Designing a minibinder against the acyl-CoA thioester hydrolase YbgC

The starting design is a 67-residue minibinder that lays its second strand alongside a strand of its target, the acyl-CoA thioester hydrolase YbgC, and rests its first helix on a neighbouring aromatic patch. Every structure and every effect on binding described here is computed, not measured.

Target sequence: MYIAETTLRVRYAETDQMGYVYYGNYASFYEIGRTEALRSLGFSYRQMEEEMGVMMPVLDLHVQFKAPAYYDDELRVEVRIPELPQTRMRFDYRLYNTGGKLINEGSTTLVFVNKASGRPCRAPEALRTVLEPYYT

Starting design: GNLDDDKYVIEVTFRFKDGSFKPSITLTLEYDKESDPSFFDYFEKLVEYFKEKFPDADFSSREYIEN

Co-folded model of the target and the binder:
């Protein structure tokens, strides 16, 4: 399967008064991770939307909290694409703190939508072709 | 017996009725005896925030012990 990784540093604005990262920021951390994973494959959301006419809205989001993250933590965001996409694309996320502790895991299921019609469609063939060597 | 080593899981799901895709959000907390109590409070406040923000979403929850 395809696996990508990026790092980010938790900013003060991303935490609540108790110093915990707000829930919404974990979803943003996931988005950063999957955006960078797609970029490492040669794709961007902007390119897919503007050039290919395909949107990728989130259908399902799962966030599993194992331990808190704090201001100025450096988080390693690991993104896994467990299956070759067809009409949906699943991303699995693992977030590790500076000490290497798994603090959060999650998943998103995205659906491919034709931008002009608003109807579900298949994954772009170009995307499937680039991903195919990582699956048996 | 002594259940202090058990891992408890709280799973809550919000299912949205609007739109043709009916999206969902699932929030899961794992905790045990050694977990920071404030982290549990954080999770419960988050769930209440979602209930207030999305009053029309179908809410479900379950709690179980993971062996």
């Amino acid at each position: 399967m395809y696996i990508a990784e990026t790092t980010l540093r938790v900013r003060y604005a991303e935490t609540d008064q108790m110093g915990y990262v707000y829930y919404g920021n974990y979803a943003s951390f996931y988005e950063i991770g999957r955006t960078e994973a797609l970029r490492s494959l040669g794709f961007s959301y902007r390119q897919m939307e503007e050039e290919m006419g395909v949107m990728m809205p989130v259908l399902d989001l799962h966030v599993q909290f194992k331990a808190p993250a704090y201001y100025d933590d450096e988080l390693r965001v690991e993104v896994r694409i467990p299956e070759l996409p067809q009409t949906r694309m699943r991303f699995d996320y693992r977030l590790y703190n500076t000490g290497g502790k798994l603090i959060n895991e999650g998943s998103t299921t995205l659906v491919f939508v034709n931008k002009a019609s608003g109807r579900p469609c298949r994954a772009p063939e170009a995307l499937r072709t680039v991903l195919e060597p990582y699956y048996t | 017996g002594n259940l202090d080593d058990d891992k408890y899981v709280i799973e809550v799901t919000f299912r949205f009725k609007d739109g043709s895709f009916k999206p969902s959000i699932t929030l899961t907390l794992e905790y045990d005896k050694e977990s920071d109590p404030s982290f549990f409070d954080y999770f419960e406040k988050l769930v209440e925030y979602f209930k207030e923000k999305f009053p029309d979403a179908d809410f479900s929850s379950r709690e179980y012990i993971e062996n």

Binder residues Ser24, Thr26, Thr28 and Glu30 form backbone hydrogen bonds along the target strand from Leu59 to Phe65. The binder's helix brings Phe39, Tyr42, Phe43, Leu46 and Phe50 against a surface built around target Tyr20, Tyr23 and Phe65. Each design is made from and compared with the baseline, the best design so far.

1. What happens with Leu29 to Tyr, at a binder strand position that only grazes target Phe65? The substitution is predicted to be neutral and is not kept. Tyrosine also just brushes Phe65, so its ring seems to add little, while binder Tyr42 loses its contact with that target residue.

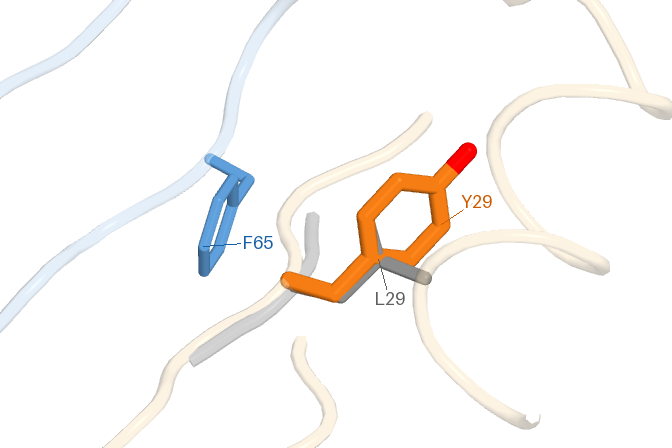
Leu29 to Tyr beside target Phe65, with the old side chain gray, the new one orange and target residues blue. Here and below, any dashes link polar atoms that lie close in one sampled model; the text follows the consensus of the predictions, so the two can differ.

2. Binder Phe21 lies against target Leu59, Val111, Val113 and Pro120, while binder Glu30 bonds with target Gln64 and Lys66, so what comes of Phe21 to Leu with Glu30 to Met? Predicted binding is about the same, and the baseline stays. Leucine reaches only target Val111, and methionine keeps just the backbone bond to target Phe65. The contacts do not explain why these losses are tolerated.

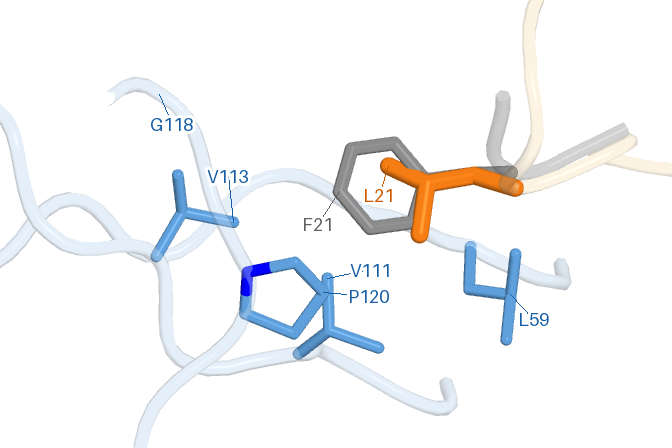
Phe21 to Leu near target Leu59, Val111, Val113 and Pro120.

3. How does the binder fare with Ser24 to Thr, where serine hydrogen-bonds to target Asp60, and Tyr42 to Trp, where tyrosine touches target Tyr20 and Phe65? This design is expected to be a far stronger binder and becomes the baseline. Threonine adds a backbone hydrogen bond to Asp60. Tryptophan gives up tyrosine's bonds to the target backbone at Val21 and Tyr23, but keeps both aromatic neighbours, meets target Met18 and hydrogen-bonds to target Asp16. The broader ring and threonine's preference for strands may both help.

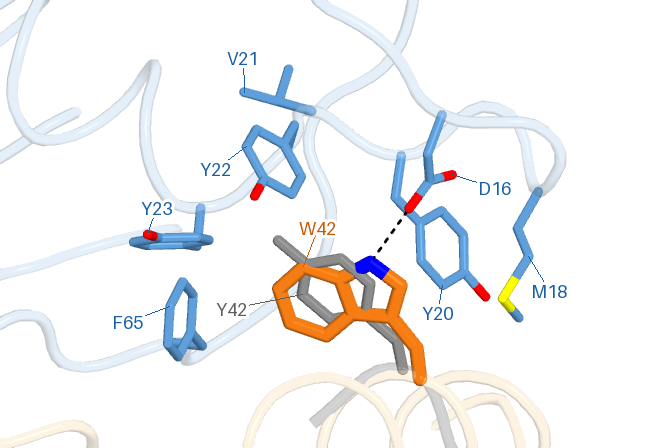
Tyr42 to Trp among target Asp16, Met18, Tyr20, Tyr23 and Phe65.

4. What does Phe39 to Asp do, where the binder's ring contacts target Tyr20, Phe65, Lys66, Ala67 and Pro68? It is predicted to be strongly deleterious and is dropped. The binder can no longer be placed reliably, so its contacts are unknown. A small, charged group is probably a poor match for this largely nonpolar site.

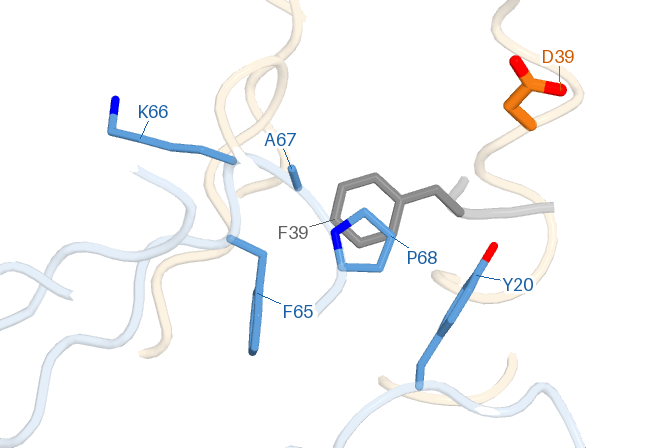
Phe39 to Asp, laid onto the earlier design's pose, with target Tyr20 and Phe65 through Pro68.

5. What about Phe43 to Leu, at a binder helix position resting on target Phe65? A much weaker binder is expected, so Phe43 stays. No dependable arrangement of the complex emerges. Since leucine is also hydrophobic, the ring's size or flat shape may be what matters.

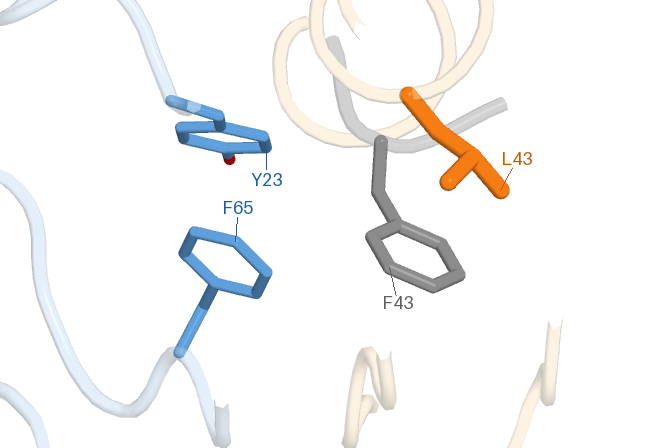
Phe43 to Leu with target Tyr23 and Phe65.

6. Binder Thr26 pairs with the target backbone at Leu61 and Val63 and touches target His62, so what follows from Thr26 to Asn? The substitution is predicted to be deleterious and is set aside. Asparagine keeps those contacts, but binder Thr28 loses its hydrogen bond to His62. Asparagine's lower preference for strands may also count.

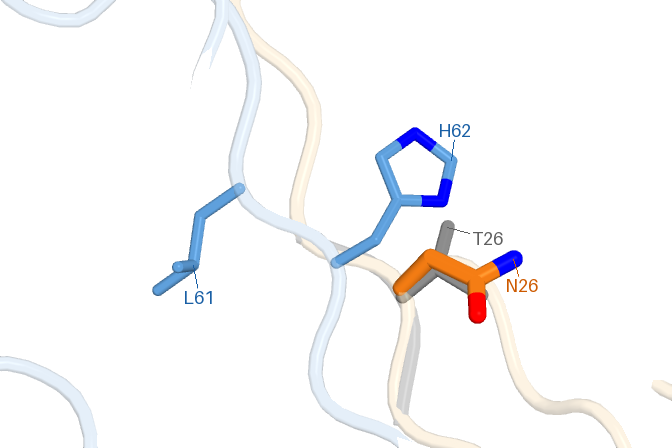
Thr26 to Asn beside target Leu61 and His62.

7. What if Phe39 to Ile, at the site between target Tyr20 and Pro68, accompanies Leu46 to Phe, against target Tyr23 and Phe65? The design is expected to be a far weaker binder, and the baseline holds. Binder Phe46 keeps leucine's partners, but Ile39 makes no lasting contact, and binder Trp42 loses target Asp16 and Met18. Removing the ring at 39 is a plausible cause, though not an isolated one.

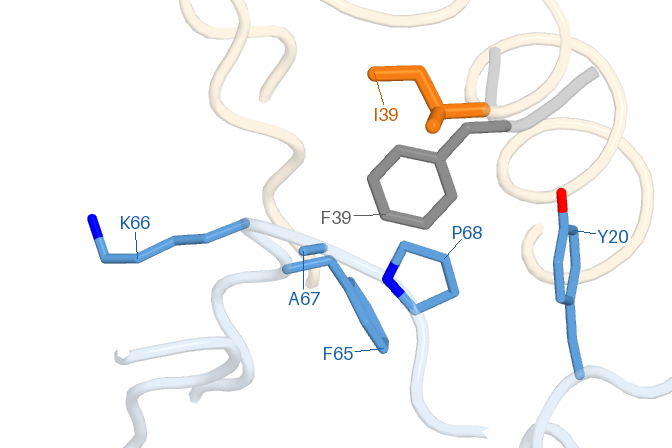
Phe39 to Ile with target Tyr20 and Phe65 through Pro68.

8. How do Phe39 to Val, at that same site, and Phe50 to Met, where the binder's ring meets target Tyr23, work together? They are predicted to be strongly deleterious, and neither is kept. Methionine still reaches Tyr23, while valine retains only target Tyr20 and is probably too short to fill the space.

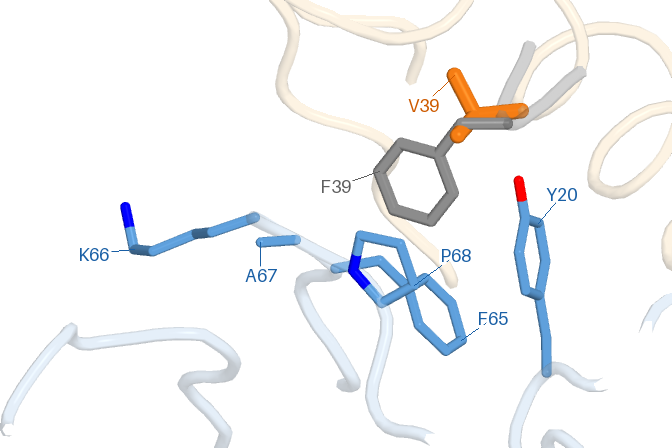
Phe39 to Val near target Tyr20, Phe65 and Pro68.

9. With binder Phe21 against target Leu59, Val111 and Pro120, and binder Leu27 against target Val63 and Phe65, what do Phe21 to Leu and Leu27 to Val bring? The pair is expected to give a much weaker binder and is discarded. Leucine only skims target Val58, valine keeps just Phe65, and binder Thr24 and Thr28 lose hydrogen bonds. Design 2 tolerates Leu21, which casts suspicion on the shorter Val27, although the backgrounds differ.

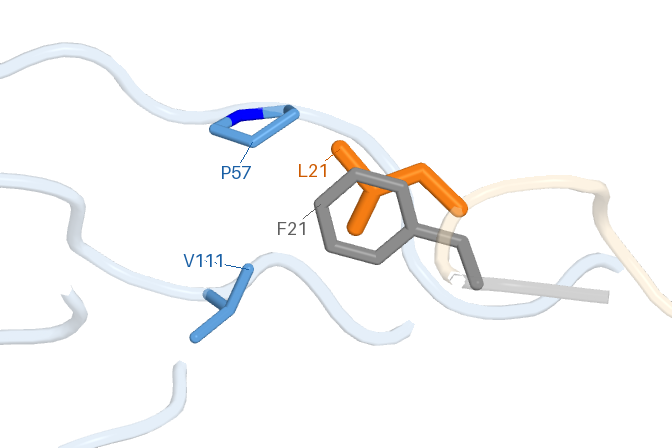
Phe21 to Leu, with the old binder laid onto the new pose, near target Pro57 and Val111.

10. What results from Phe39 to Met, replacing the ring between target Tyr20 and Pro68, plus Leu46 to Ile, beside target Tyr23 and Phe65? The combination is predicted to be deleterious, leaving the baseline in place. Isoleucine keeps both partners, but methionine only brushes target Lys66 through Pro68. Binder Glu30 loses its backbone bond, and binder Trp42 again parts from target Asp16 and Met18. A flexible chain may brace this region less well than a ring.

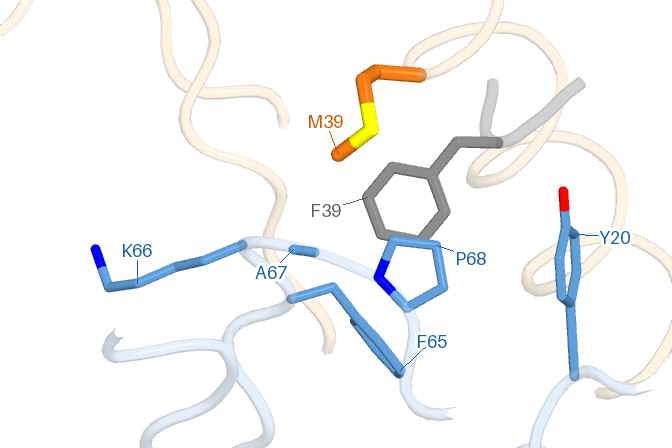
Phe39 to Met with target Tyr20 and Phe65 through Pro68.

11. Binder Ser38 hydrogen-bonds to target Tyr20 and binder Phe50 touches target Tyr23, so how do Ser38 to Lys and Phe50 to Leu fare? Their joint effect is predicted to be neutral, and they are not adopted. Lysine trades the hydrogen bond for contact with target Met18. Leucine still meets Tyr23, which gains binder Leu27 as a neighbour and loses binder Tyr49. These exchanges may roughly cancel.

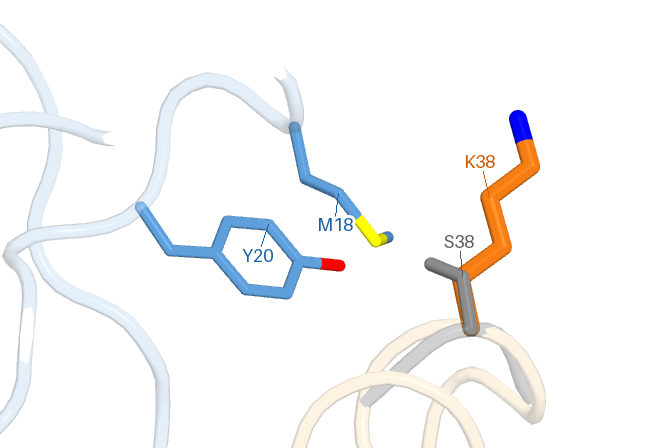
Ser38 to Lys beside target Met18 and Tyr20.

12. What is the effect of Phe39 to Tyr with Trp42 to Gln, changing two binder rings that both contact target Tyr20 and Phe65? A far weaker binder is expected, so both original rings stay. Tyrosine touches only target Ala67 and Pro68. Glutamine keeps the bond to target Asp16 and meets target Tyr23, but loses tryptophan's other partners, suggesting that the hydrogen bond cannot make up for lost packing.

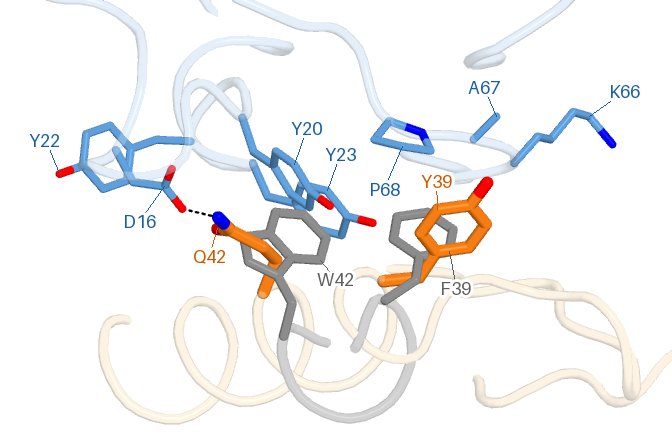
Trp42 to Gln and Phe39 to Tyr among target Asp16, Tyr20, Tyr23, Ala67 and Pro68.

13. What comes of Pro23 to Lys, where the binder's proline touches target Leu59, together with Ser38 to Glu, where serine bonds to target Tyr20? The pair is predicted to be beneficial and enters the baseline. Lysine still lies against Leu59, while glutamate only grazes target Met18 and Tyr20. These contacts offer no clear reason for the gain, and neither substitution can be credited alone.

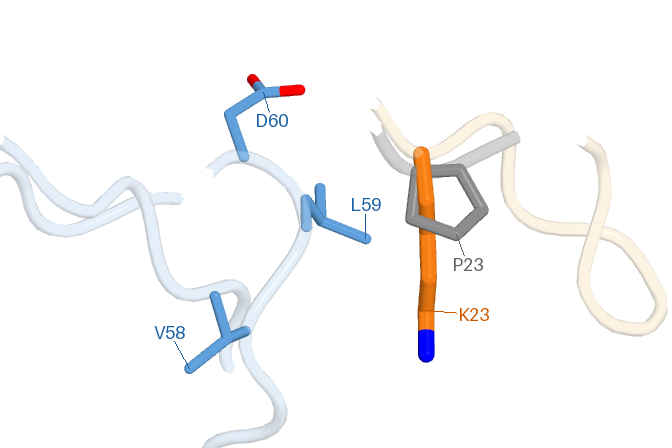
Pro23 to Lys beside target Val58, Leu59 and Asp60.

14. How does this baseline respond to Glu38 to Lys, at the edge of target Met18 and Tyr20, and Phe50 to Tyr, against target Tyr23? It is expected to bind about as well as before, and neither substitution is retained. Lysine settles against Met18, tyrosine makes only faint contact with Tyr23, and binder Trp42 now reaches that target ring. Binder Glu30 comes near the like-charged target Glu105, so gains and penalties may balance.

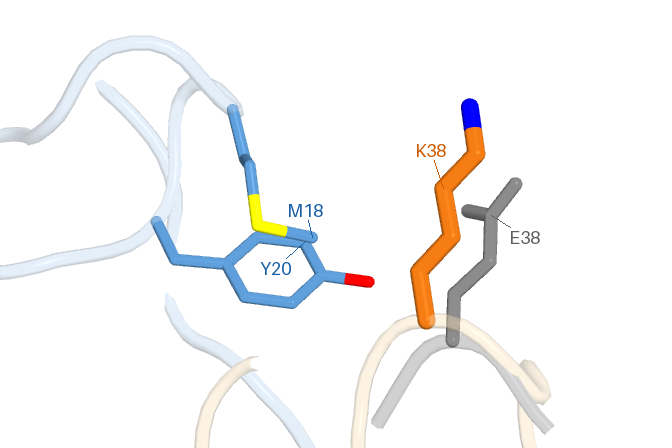
Glu38 to Lys near target Met18 and Tyr20.

15. What does Lys23 to Phe do, where the binder's lysine rests on target Leu59? The design is expected to be a weaker binder, and lysine stays. Phenylalanine touches the same residue, so the contacts leave the loss unexplained. Extra hydrophobic bulk apparently earns nothing here.

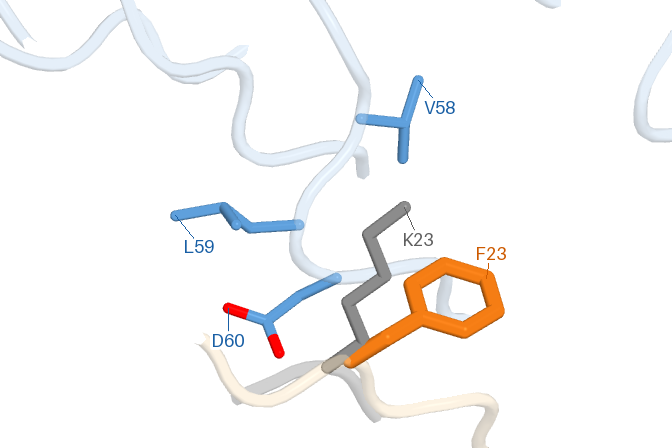
Lys23 to Phe with target Val58, Leu59 and Asp60.

16. What about Lys23 to Leu, again beside target Leu59, combined with Leu46 to Thr, where leucine bridges target Tyr23 and Phe65? This is predicted to be strongly deleterious and is not carried forward. Binder Leu23 adds contact with target Val58, but threonine loses Phe65, and binder Thr24 loses its backbone bond to target Asp60. A small polar residue probably suits the aromatic patch poorly, though removing the lysine may also cost something.

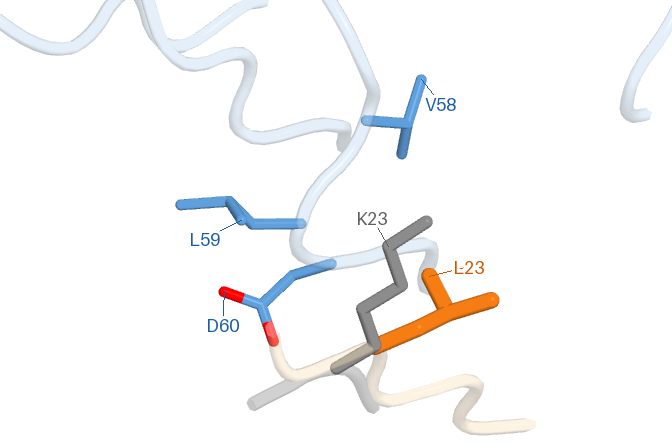
Lys23 to Leu near target Val58, Leu59 and Asp60.

17. Binder Thr28 hydrogen-bonds to target His62 and touches target Gln64, so what happens with Thr28 to Ser? A stronger binder is expected, and this design becomes the baseline. Serine keeps those contacts and the backbone pairing, and adds a hydrogen bond to Gln64, perhaps because its hydroxyl turns more freely without the methyl group. Nearby, binder Leu29 replaces Leu27 against target Phe65, and binder Phe39 loses target Lys66.

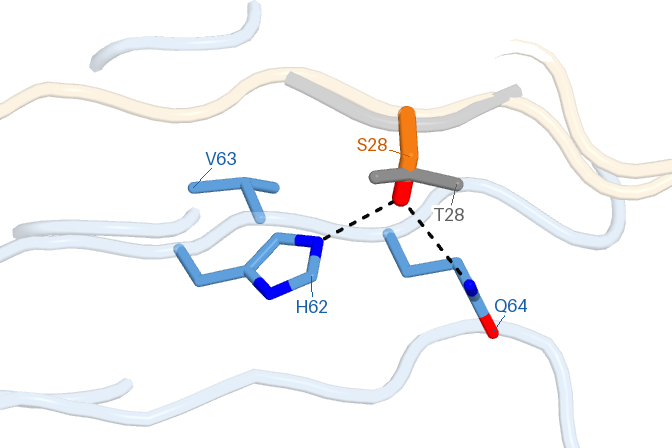
Thr28 to Ser beside target His62, Val63 and Gln64.

18. How do Lys23 to Val, against target Leu59, and Phe39 to Val, against target Tyr20, Phe65, Ala67 and Pro68, turn out? Together they are predicted to be strongly deleterious, and the baseline stands. Binder Val23 only skims target Val58 and Leu59, binder Val39 finds no stable partner, and binder Ser28 loses target Gln64. The result fits a need for phenylalanine at 39, although both substitutions may contribute.

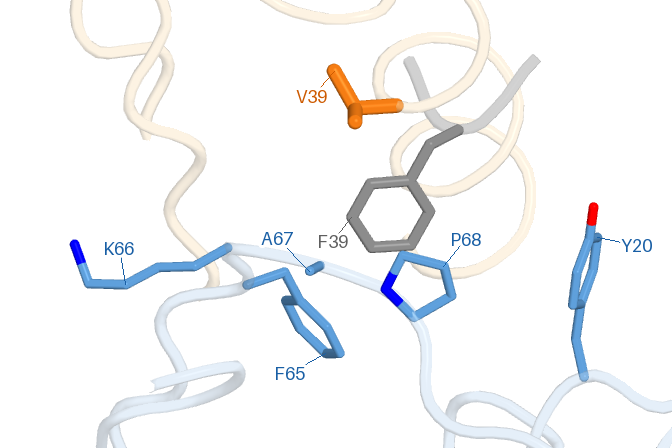
Phe39 to Val with target Tyr20 and Phe65 through Pro68.

19. What follows from Ser28 to Tyr, where the binder's serine hydrogen-bonds to target His62 and Gln64? The design is expected to be a weaker binder, so serine remains. Tyrosine lies against both residues but bonds only to His62, and neighbouring binder side chains shift their packing. As with threonine, the missing bond to Gln64 may explain the difference.

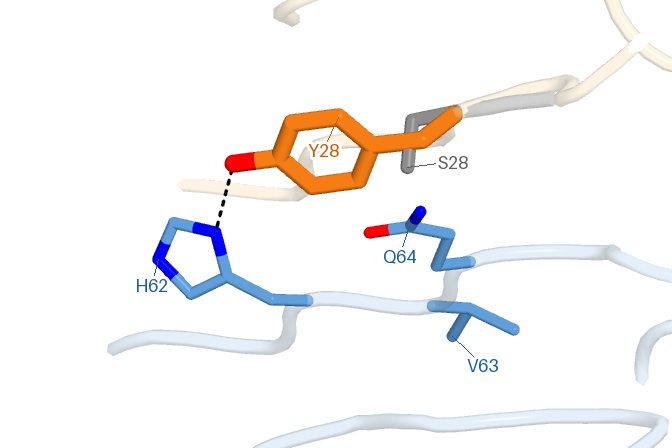
Ser28 to Tyr near target His62, Val63 and Gln64.

The best design overall is design 17, which is expected to be a far stronger binder than the start and has a confidently modelled interface. It carries Pro23 to Lys, Ser24 to Thr, Thr28 to Ser, Ser38 to Glu and Tyr42 to Trp.

Final design: GNLDDDKYVIEVTFRFKDGSFKKTITLSLEYDKESDPEFFDWFEKLVEYFKEKFPDADFSSREYIEN

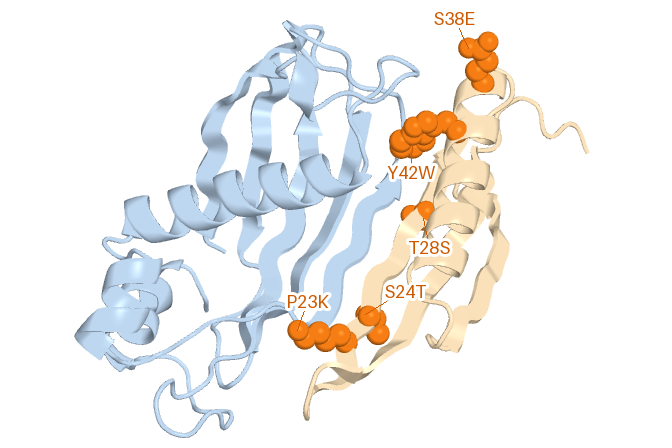
The whole final complex, with the target pale blue, the binder pale orange and side chains that differ from the start as orange spheres.

Against this target, the predictions favor a binder strand whose positions 24, 26, 28 and 30 pair with the target backbone from Leu59 to Phe65. Small hydroxyl side chains suit the face presenting target Asp60, His62 and Gln64: serine at binder position 28, threonine at 26 and possibly threonine at 24. On the binder helix, they favor phenylalanine at 39 and 43, tryptophan at 42 and leucine at 46, covering the patch around target Tyr20, Tyr23 and Phe65, although positions 42 and 46 are never changed alone.

Lysine is preferred to phenylalanine at binder position 23, while 29, 38 and 50 appear more tolerant. The predictions argue most consistently against replacing binder Phe39, even with tyrosine. They also disfavor leucine at 43, asparagine at 26 and tyrosine at 28 and, with less certainty, a shorter side chain at 27 or a smaller, polar one at 42 or 46.